# Side-chain swaps in a minibinder against an Angustibacter PKD domain-containing protein

## The starting complex

The starting design was a 69-residue minibinder modelled against a PKD domain-containing protein from Angustibacter, possibly a single domain of it.

Target: MTRALVQRAFRELHFAHPQVHVQPEGNVTLVNLPTYYEVRWPTAGFQPGEVATVRLLGRTVRVRPRAVSYTYRFGDGSRLGPTSDAGGPYPTGRVRHTYERTGDLPVSIEATYTGDYQLGGGNWEPIDVSVPITGDAVTVEVRQARARLEAASR

Starting design: RELDVEELREFLRRAKDDPEFLQFLHSKGRSVEEDGDGIELLAALVIDSEDSFSFFVGDHRIRVDIFRD

The two are predicted to dock like this:
Amino acid sequence: MTRALVQRAFRELHFAHPQVHVQPEGNVTLVNLPTYYEVRWPTAGFQPGEVATVRLLGRTVRVRPRAVSYTYRFGDGSRLGPTSDAGGPYPTGRVRHTYERTGDLPVSIEATYTGDYQLGGGNWEPIDVSVPITGDAVTVEVRQARARLEAASR
Amino acid sequence: RELDVEELREFLRRAKDDPEFLQFLHSKGRSVEEDGDGIELLAALVIDSEDSFSFFVGDHRIRVDIFRD
Repeated sequence: MTRALVQRAFRELHFAHPQVHVQPEGNVTLVNLPTYYEVRWPTAGFQPGEVATVRLLGRTVRVRPRAVSYTYRFGDGSRLGPTSDAGGPYPTGRVRHTYERTGDLPVSIEATYTGDYQLGGGNWEPIDVSVPITGDAVTVEVRQARARLEAASR
Repeated sequence: RELDVEELREFLRRAKDDPEFLQFLHSKGRSVEEDGDGIELLAALVIDSEDSFSFFVGDHRIRVDIFRD
């Protein structure tokens, strides 16, 4: 069993596509309001840490994907990454973007996978291949709000 | 005077203790428990409104005009 054969099988694995989770919920934000992003994993495909079993040349090979980095594309031409930060919700999430113009913008996340493999119950060994997987874009609607303070007249 | 987005969030934060504001939110099908700091609440009010909305904090009325493009 060669490493190259395992690497080829790894490249063909059906990896889970990273989903974009947006805060504010509902995917509407404002100019100058920090928007928070987080990676979410669907049930379809092999997620980071989910062991896949494949047969190669009559042998059973176990493959364990790992997400090593993310690249966030914010839809306005800006990006963040590669980073190991999978983001999080307000107020502690570190993946934030503040938009300067209104629009309906496509936002996506690319996860770069590597992994480990195991032959016949032996030790886990690195695959030494990276596979970039880009999840489906979500639309983020950026609006502008202008607020005025007025004297009360109740 | 105009408020920037950060000032607006601060007023929304303070408004969460105001009974009249709570009644306004209820009329929109919202509650303060959905957002502890104004980001979700501000976005929800923007989603629910076409061109503008208003609310009170103490003796002040805050009017928010919404623009798209």

The binder's first and third strands flanked the target's C-terminal strand, pairing with its backbone between Gln144 and Ala152. The binder's third helix, assisted by its first, covered a patch including target Pro24, Val28, Leu30, Leu33 and Tyr90.

All structures were predicted, and every binding outcome was computed from their interfaces rather than measured. Each variant carried swaps in the binder and was compared with the working design, the best up to that point.

## The third helix and the loop before it

The swap p.Ile39Trp, in the third helix, was predicted to stabilize the complex. Isoleucine had touched target Pro24 and Tyr90. Tryptophan also reached Gln23, Leu33 and Tyr36 and hydrogen-bonded to the Pro34 backbone, although binder Glu40 lost its hydrogen bonds. The broad indole, with its NH donor, probably suited this aromatic and aliphatic site. It entered the working design.

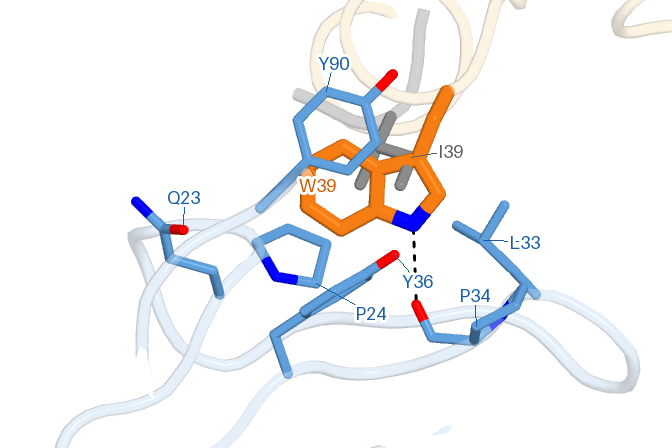
The swap p.Ile39Trp (old side chain gray, new orange) among target Pro24, Leu33, Pro34, Tyr36 and Tyr90 (blue). In every panel, a dashed line is a polar contact in that particular model; the text goes by what most predictions agree on, which may be fewer bonds.

With p.Asp35Glu, in the preceding loop, predicted binding was essentially unchanged. Neither acid engaged the target steadily, and aspartate stayed.

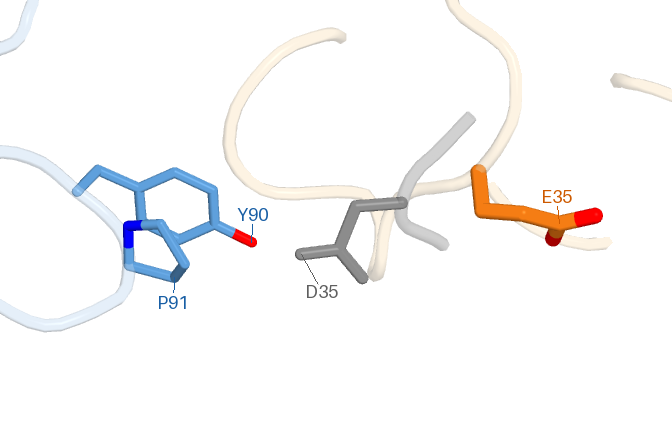
The swap p.Asp35Glu with target Tyr90 and Pro91.

Together, p.Asp37Trp in that loop and p.Ile66Asn in the third strand were expected to reduce affinity greatly. Tryptophan lost aspartate's hydrogen bond and contact with target Tyr90, while the polar asparagine only grazed target Arg143, against which isoleucine had rested. Either loss could have mattered.

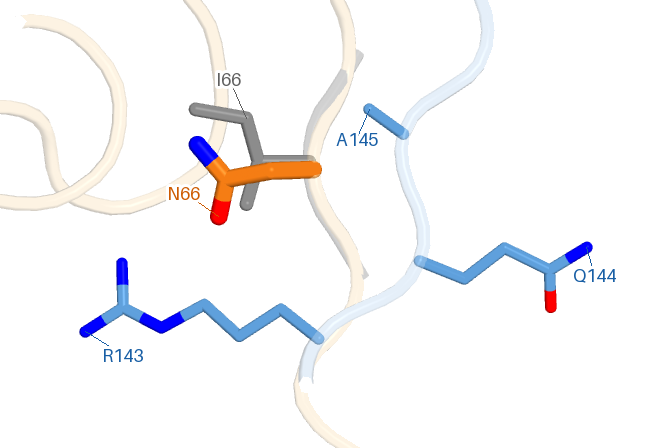
The swap p.Ile66Asn with target Arg143, Gln144 and Ala145.

The predicted effect of p.Val46Ile in the third helix with p.Arg63Thr in the third strand was positive. Isoleucine gave up a backbone hydrogen bond to target Arg143 but extended its contact from Leu30 to Val28 and Thr29. Threonine, which favors strands, kept the backbone pairing with target Arg148 and lay against it without a positive charge. Both were carried forward, their contributions unresolved.

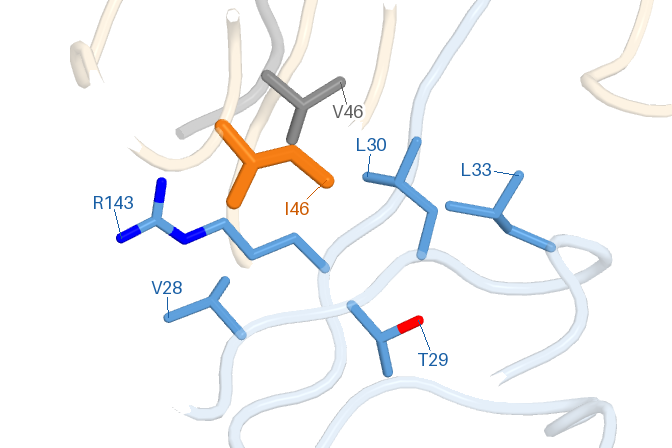
The swap p.Val46Ile with target Val28, Thr29 and Leu30.

## The paired strands and their surroundings

Alone, p.Ile62Leu in the third strand left predicted binding about the same. Both isomers offered similar hydrophobic surface to target Leu149, and the swap was set aside.

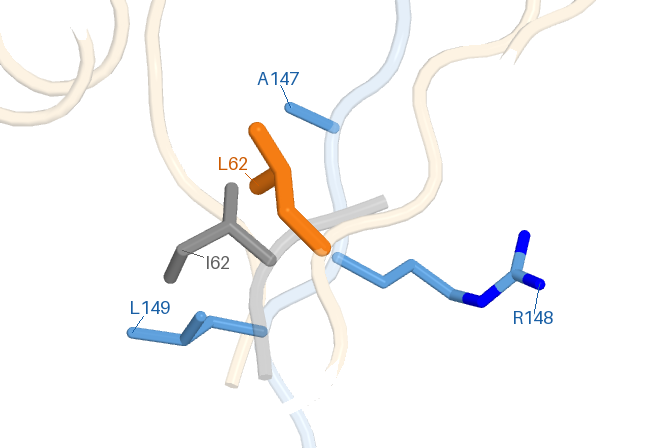
The swap p.Ile62Leu with target Ala147, Arg148 and Leu149.

A variant combining p.Arg1Ala, p.Leu42Phe, p.Ile47Leu and p.Phe67Asp was predicted to bind worse. Alanine kept the first strand's backbone bond to target Leu149. In the third helix, phenylalanine added contact with target Leu33, while leucine loosened contact with Glu25. Aspartate at the end of the third strand lost the ring's contact with target Arg146, one plausible cost.

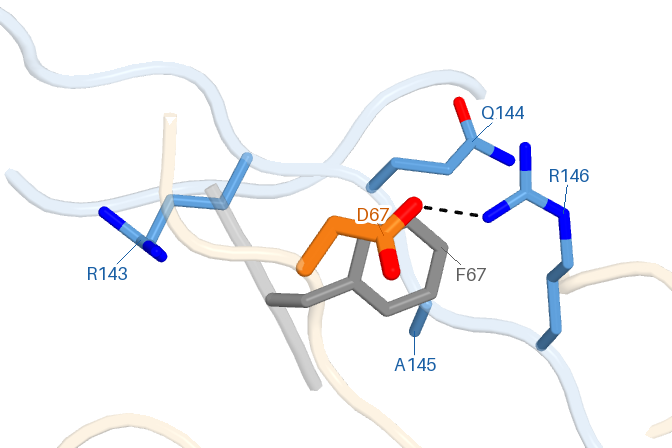
The swap p.Phe67Asp with target Arg143, Gln144 and Arg146.

Predicted binding was sharply reduced by p.Asp37Tyr, p.Leu42Asp, p.Asp59Asn and p.Asp69Thr. The hydrogen bond to target Tyr90 disappeared, as did the contact of position 42 with target Leu30, a poor neighbor for a carboxylate. These seemed the likelier causes, since loop residue Asn59 retained its backbone bond to target Ala152 and the binder's terminus remained marginal.

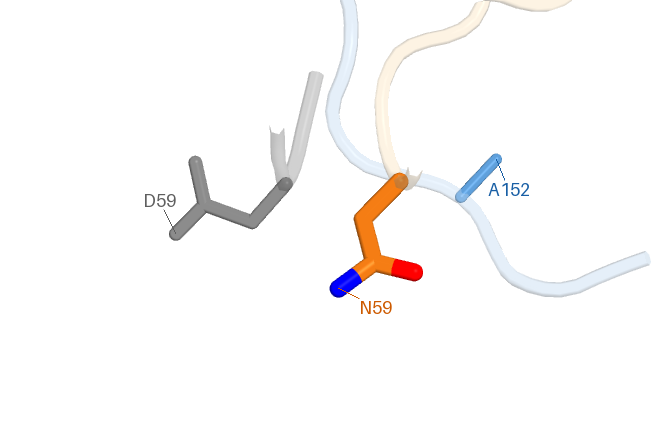
The swap p.Asp59Asn with target Ala152.

The combination of p.Arg1Met, p.Ile47Gln, p.Ile62Leu and p.Arg68Lys was expected to enhance affinity. Glutamine replaced a nonpolar contact with a hydrogen bond to the target's Glu25 backbone. Lysine, in the binder's tail, kept the salt bridge to target Glu141 without arginine's close approach to Arg143, perhaps easing repulsion. Methionine and leucine preserved their predecessors' contacts with target Leu149. All four joined the working design.

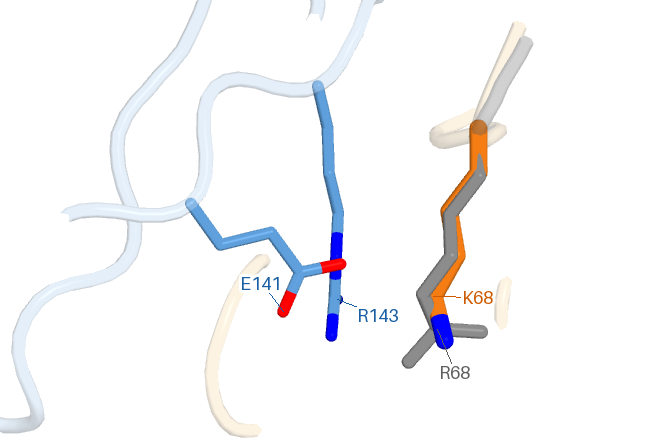
The swap p.Arg68Lys with target Glu141 and Arg143.

## The first helix and neighboring contacts

For p.Val5Ile, p.Phe11Tyr, p.Ser31Glu and p.His60Leu, the predicted effect was negative. In the first helix, isoleucine kept valine's contact with target Asn32 but lost Leu30 and Leu33, possibly because it fitted less well. Tyrosine and leucine both still met target Leu149, and loop position 31 remained unengaged.

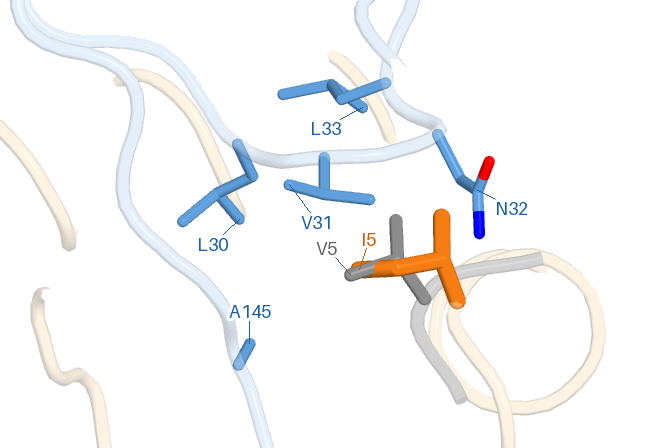
The swap p.Val5Ile with target Leu30, Asn32 and Leu33.

The set p.Arg9Leu, p.Glu34Gln, p.Phe56Ile and p.Ile66Val was predicted to destabilize the complex. Leucine gained contact with target Leu33, and isoleucine in the second strand still met Ala152. However, glutamine lost a faint contact with target Tyr90, and the shorter valine no longer reached target Leu30, suggesting thinner hydrophobic coverage there.

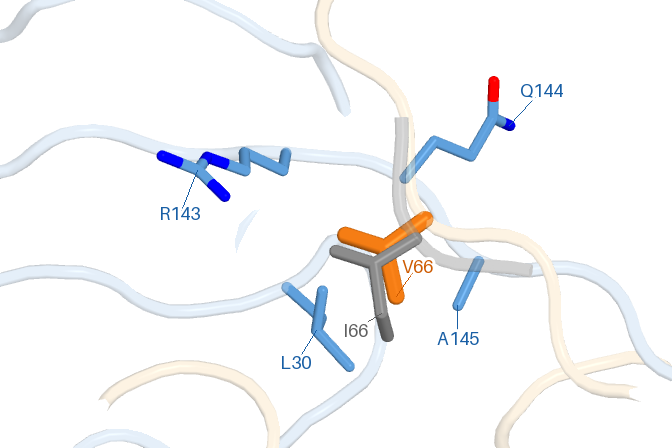
The swap p.Ile66Val with target Leu30 and Arg143.

A variant bearing p.Val5Ile, p.Ile46Val, p.Leu62Tyr and p.Phe67Asp was predicted to bind far worse. Position 5 again lost both target leucines, and position 46 lost target Thr29 and Arg143. Tyrosine still met target Leu149, but nearby binder contacts with Leu149 and Ala152 vanished, perhaps through crowding. Aspartate's new salt bridge to target Arg146 evidently did not compensate.

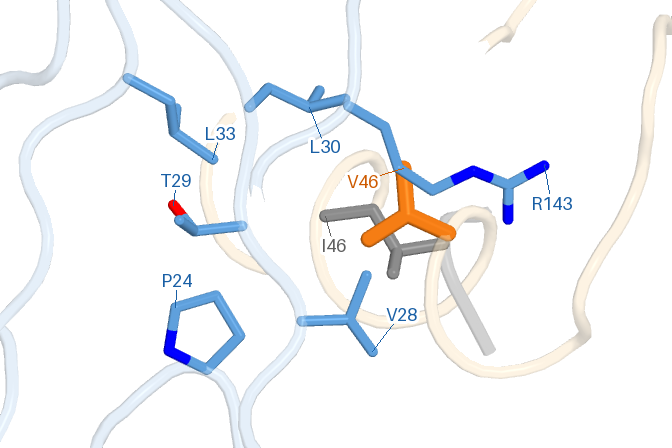
The swap p.Ile46Val with target Val28, Thr29 and Leu30.

Pairing p.Leu8Met in the first helix with p.Arg61Leu in the third strand reduced predicted binding. Methionine reached target Arg146 as well as Ala147, and leucine kept the backbone bond to target Glu150. Binder Ile66 lost target Leu30, but the contacts offered no clear explanation.

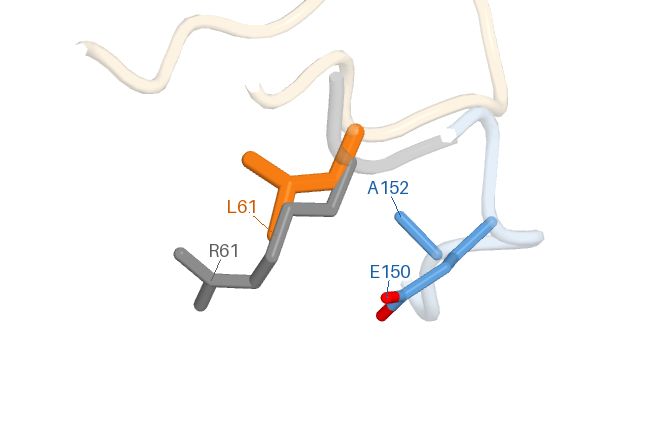
The swap p.Arg61Leu with target Glu150 and Ala152.

Predicted binding was improved with p.Asp4Asn, p.Ala43Ser, p.Ser52Arg and p.Val64Ile. Asparagine brushed target Asn32, serine touched Pro24 as alanine had, and position 64 remained at the interface's fringe. Arginine in the second strand even approached the like-charged target Arg148, and binder Lys68 lost its salt bridge. Although binder His60 gained target Ala151, the contacts did not account for the result. All four swaps were kept.

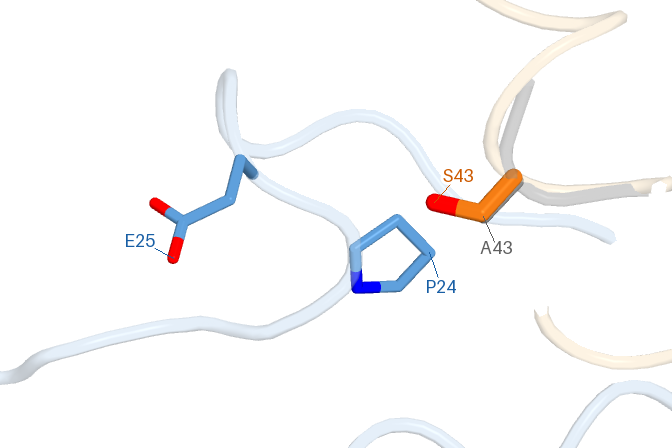
The swap p.Ala43Ser with target Pro24 and Glu25.

The pair p.Val5Ile and p.Ser54Thr was expected to reduce affinity. Isoleucine once more lost target Leu30, whereas second-strand position 54 had no steady contact either way. This suggested that valine fitted better, although the swap was never tested alone.

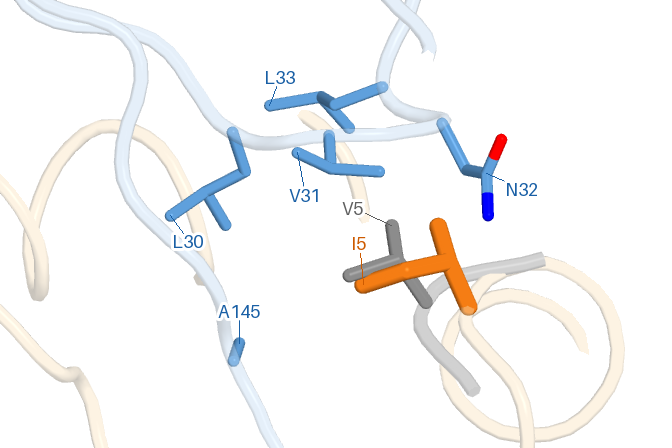
The swap p.Val5Ile with target Leu30, Asn32 and Leu33.

## Across the helical face and strand ends

Together, p.Glu2Val, p.Leu8Ile, p.Trp39Phe and p.Leu42Glu had a strongly negative predicted effect. The binder could not be placed reliably, so its new contacts were unknown. The original residues had touched target Arg146, Ala147 and the patch around Leu33. Removing the indole's hydrogen bond and putting a charge beside target Leu30 were plausible liabilities.

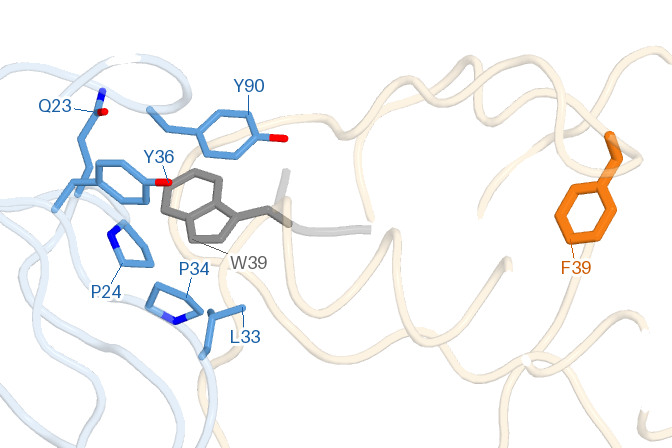
The swap p.Trp39Phe, with the variant laid onto the earlier pose, among target Pro24, Leu33, Pro34, Tyr36 and Tyr90.

Shortening a third-helix amide through p.Gln47Asn made no appreciable difference to predicted binding. Both side chains hydrogen-bonded to the target's Glu25 backbone, and glutamine was retained.

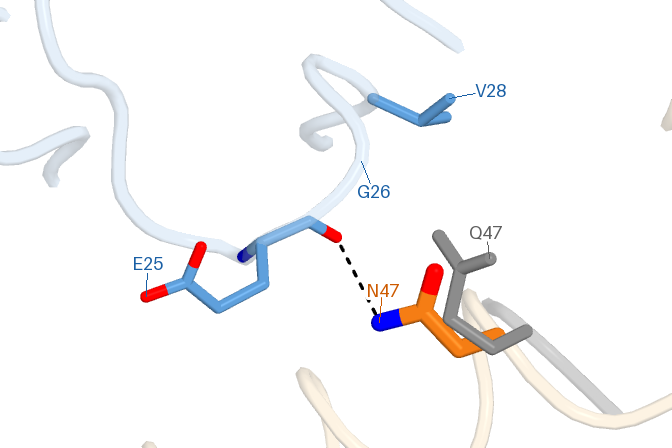
The swap p.Gln47Asn with target Glu25, Gly26 and Val28.

The swaps p.Leu8Ser, p.Phe11Tyr, p.Glu40Gln and p.Phe67His were predicted to destabilize the complex substantially. Tyrosine and glutamine maintained contact with target Leu149 and Tyr90, respectively. The small serine nearly lost target Ala147, and histidine kept only its backbone bond to target Gln144, no longer covering that residue or Arg146. Lost nonpolar contact probably contributed.

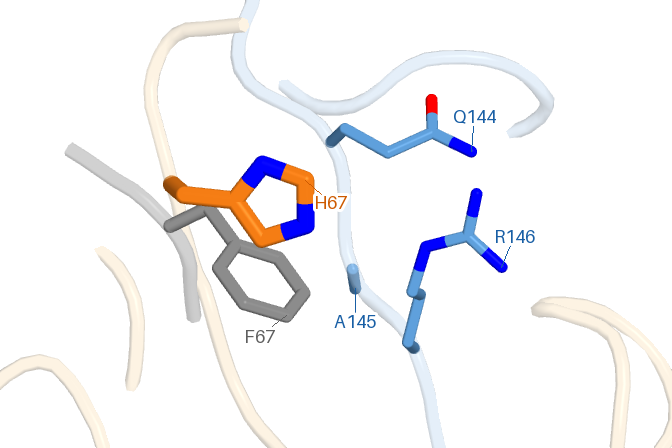
The swap p.Phe67His with target Gln144, Ala145 and Arg146.

With p.Leu8Gln, p.Glu40Val, p.Ile46Met and p.Asp69His, predicted binding was greatly reduced. Each new residue kept its predecessor's partners, leaving the result unexplained by contacts. A polar glutamine against target Ala147, or a flexible methionine over target Val28 and Leu30, may have been less suitable.

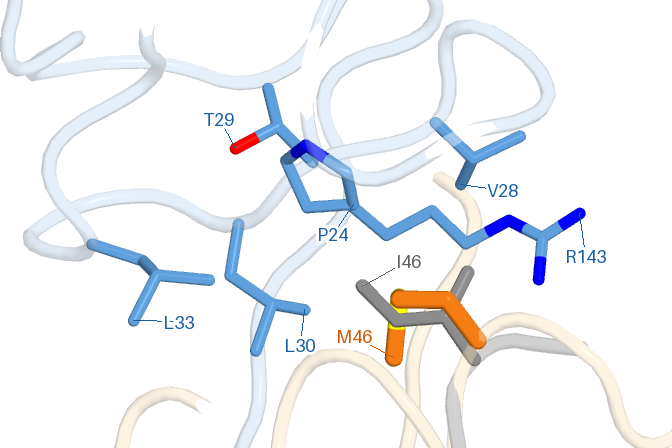
The swap p.Ile46Met with target Val28, Thr29 and Leu30.

A variant with p.Glu2Leu, p.Trp39Ile, p.Phe67Asp and p.Lys68Tyr was predicted to bind worse. Leucine added target Arg148, tyrosine engaged target residues Gln144 to Arg146, and aspartate traded the ring's contacts for a salt bridge to target Arg143. Isoleucine gained target Leu30 but lost Gln23, Tyr36, Tyr90 and the Pro34 hydrogen bond, consistent with the earlier advantage of tryptophan.

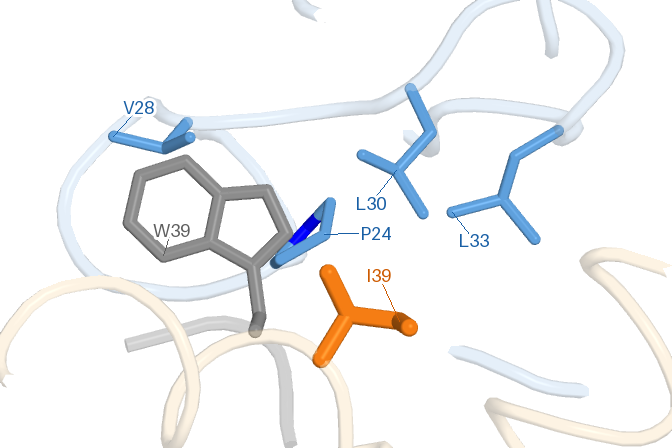
The swap p.Trp39Ile, with the old binder laid onto the new pose, beside target Pro24, Val28, Leu30 and Leu33.

## The final interface

The best design overall was the variant that introduced p.Asp4Asn, p.Ala43Ser, p.Ser52Arg and p.Val64Ile. It also carried Met1, Trp39, Ile46, Gln47, Leu62, Thr63 and Lys68 from earlier variants. Its interface was confidently modelled, and it was predicted to bind far better than the start.

Final design: MELNVEELREFLRRAKDDPEFLQFLHSKGRSVEEDGDGWELLSALIQDSEDRFSFFVGDHRLTIDIFKD

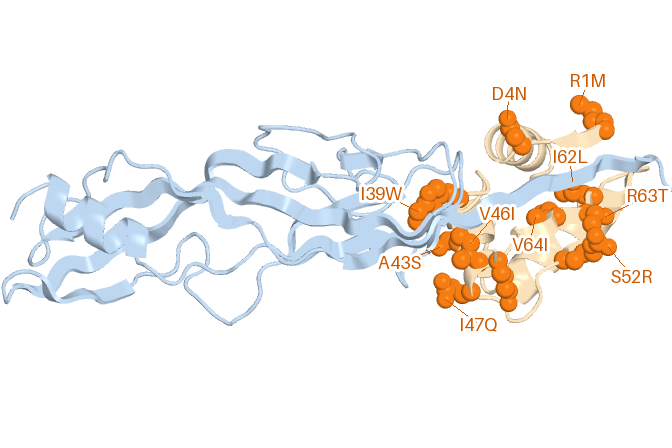
The final complex, with the target pale blue, the binder pale orange and side chains differing from the start as orange spheres.

The predictions favored a binder that paired with both edges of the target's C-terminal strand and covered the adjacent hydrophobic patch. Tryptophan at binder position 39, spanning target Pro24, Leu33, Tyr36 and Tyr90, was the only gain isolated by a single swap.

Other preferences were inferred from combined swaps. They favored aliphatic Val5, Leu42, Ile46 and Ile66 around target Leu30, Leu8 against target Ala147, Asp37 as a hydrogen-bond partner for target Tyr90, and the ring of Phe67 over target Gln144 and Arg146. In single swaps, binder position 47 accepted either amide, position 62 leucine or isoleucine, and position 35 either acid.

The predictions argued against acids at binder position 42, aromatics at 37, polar residues at 8 and isoleucine at 5. They also disfavored replacing Phe67 with aspartate, even when it formed a salt bridge with a target arginine.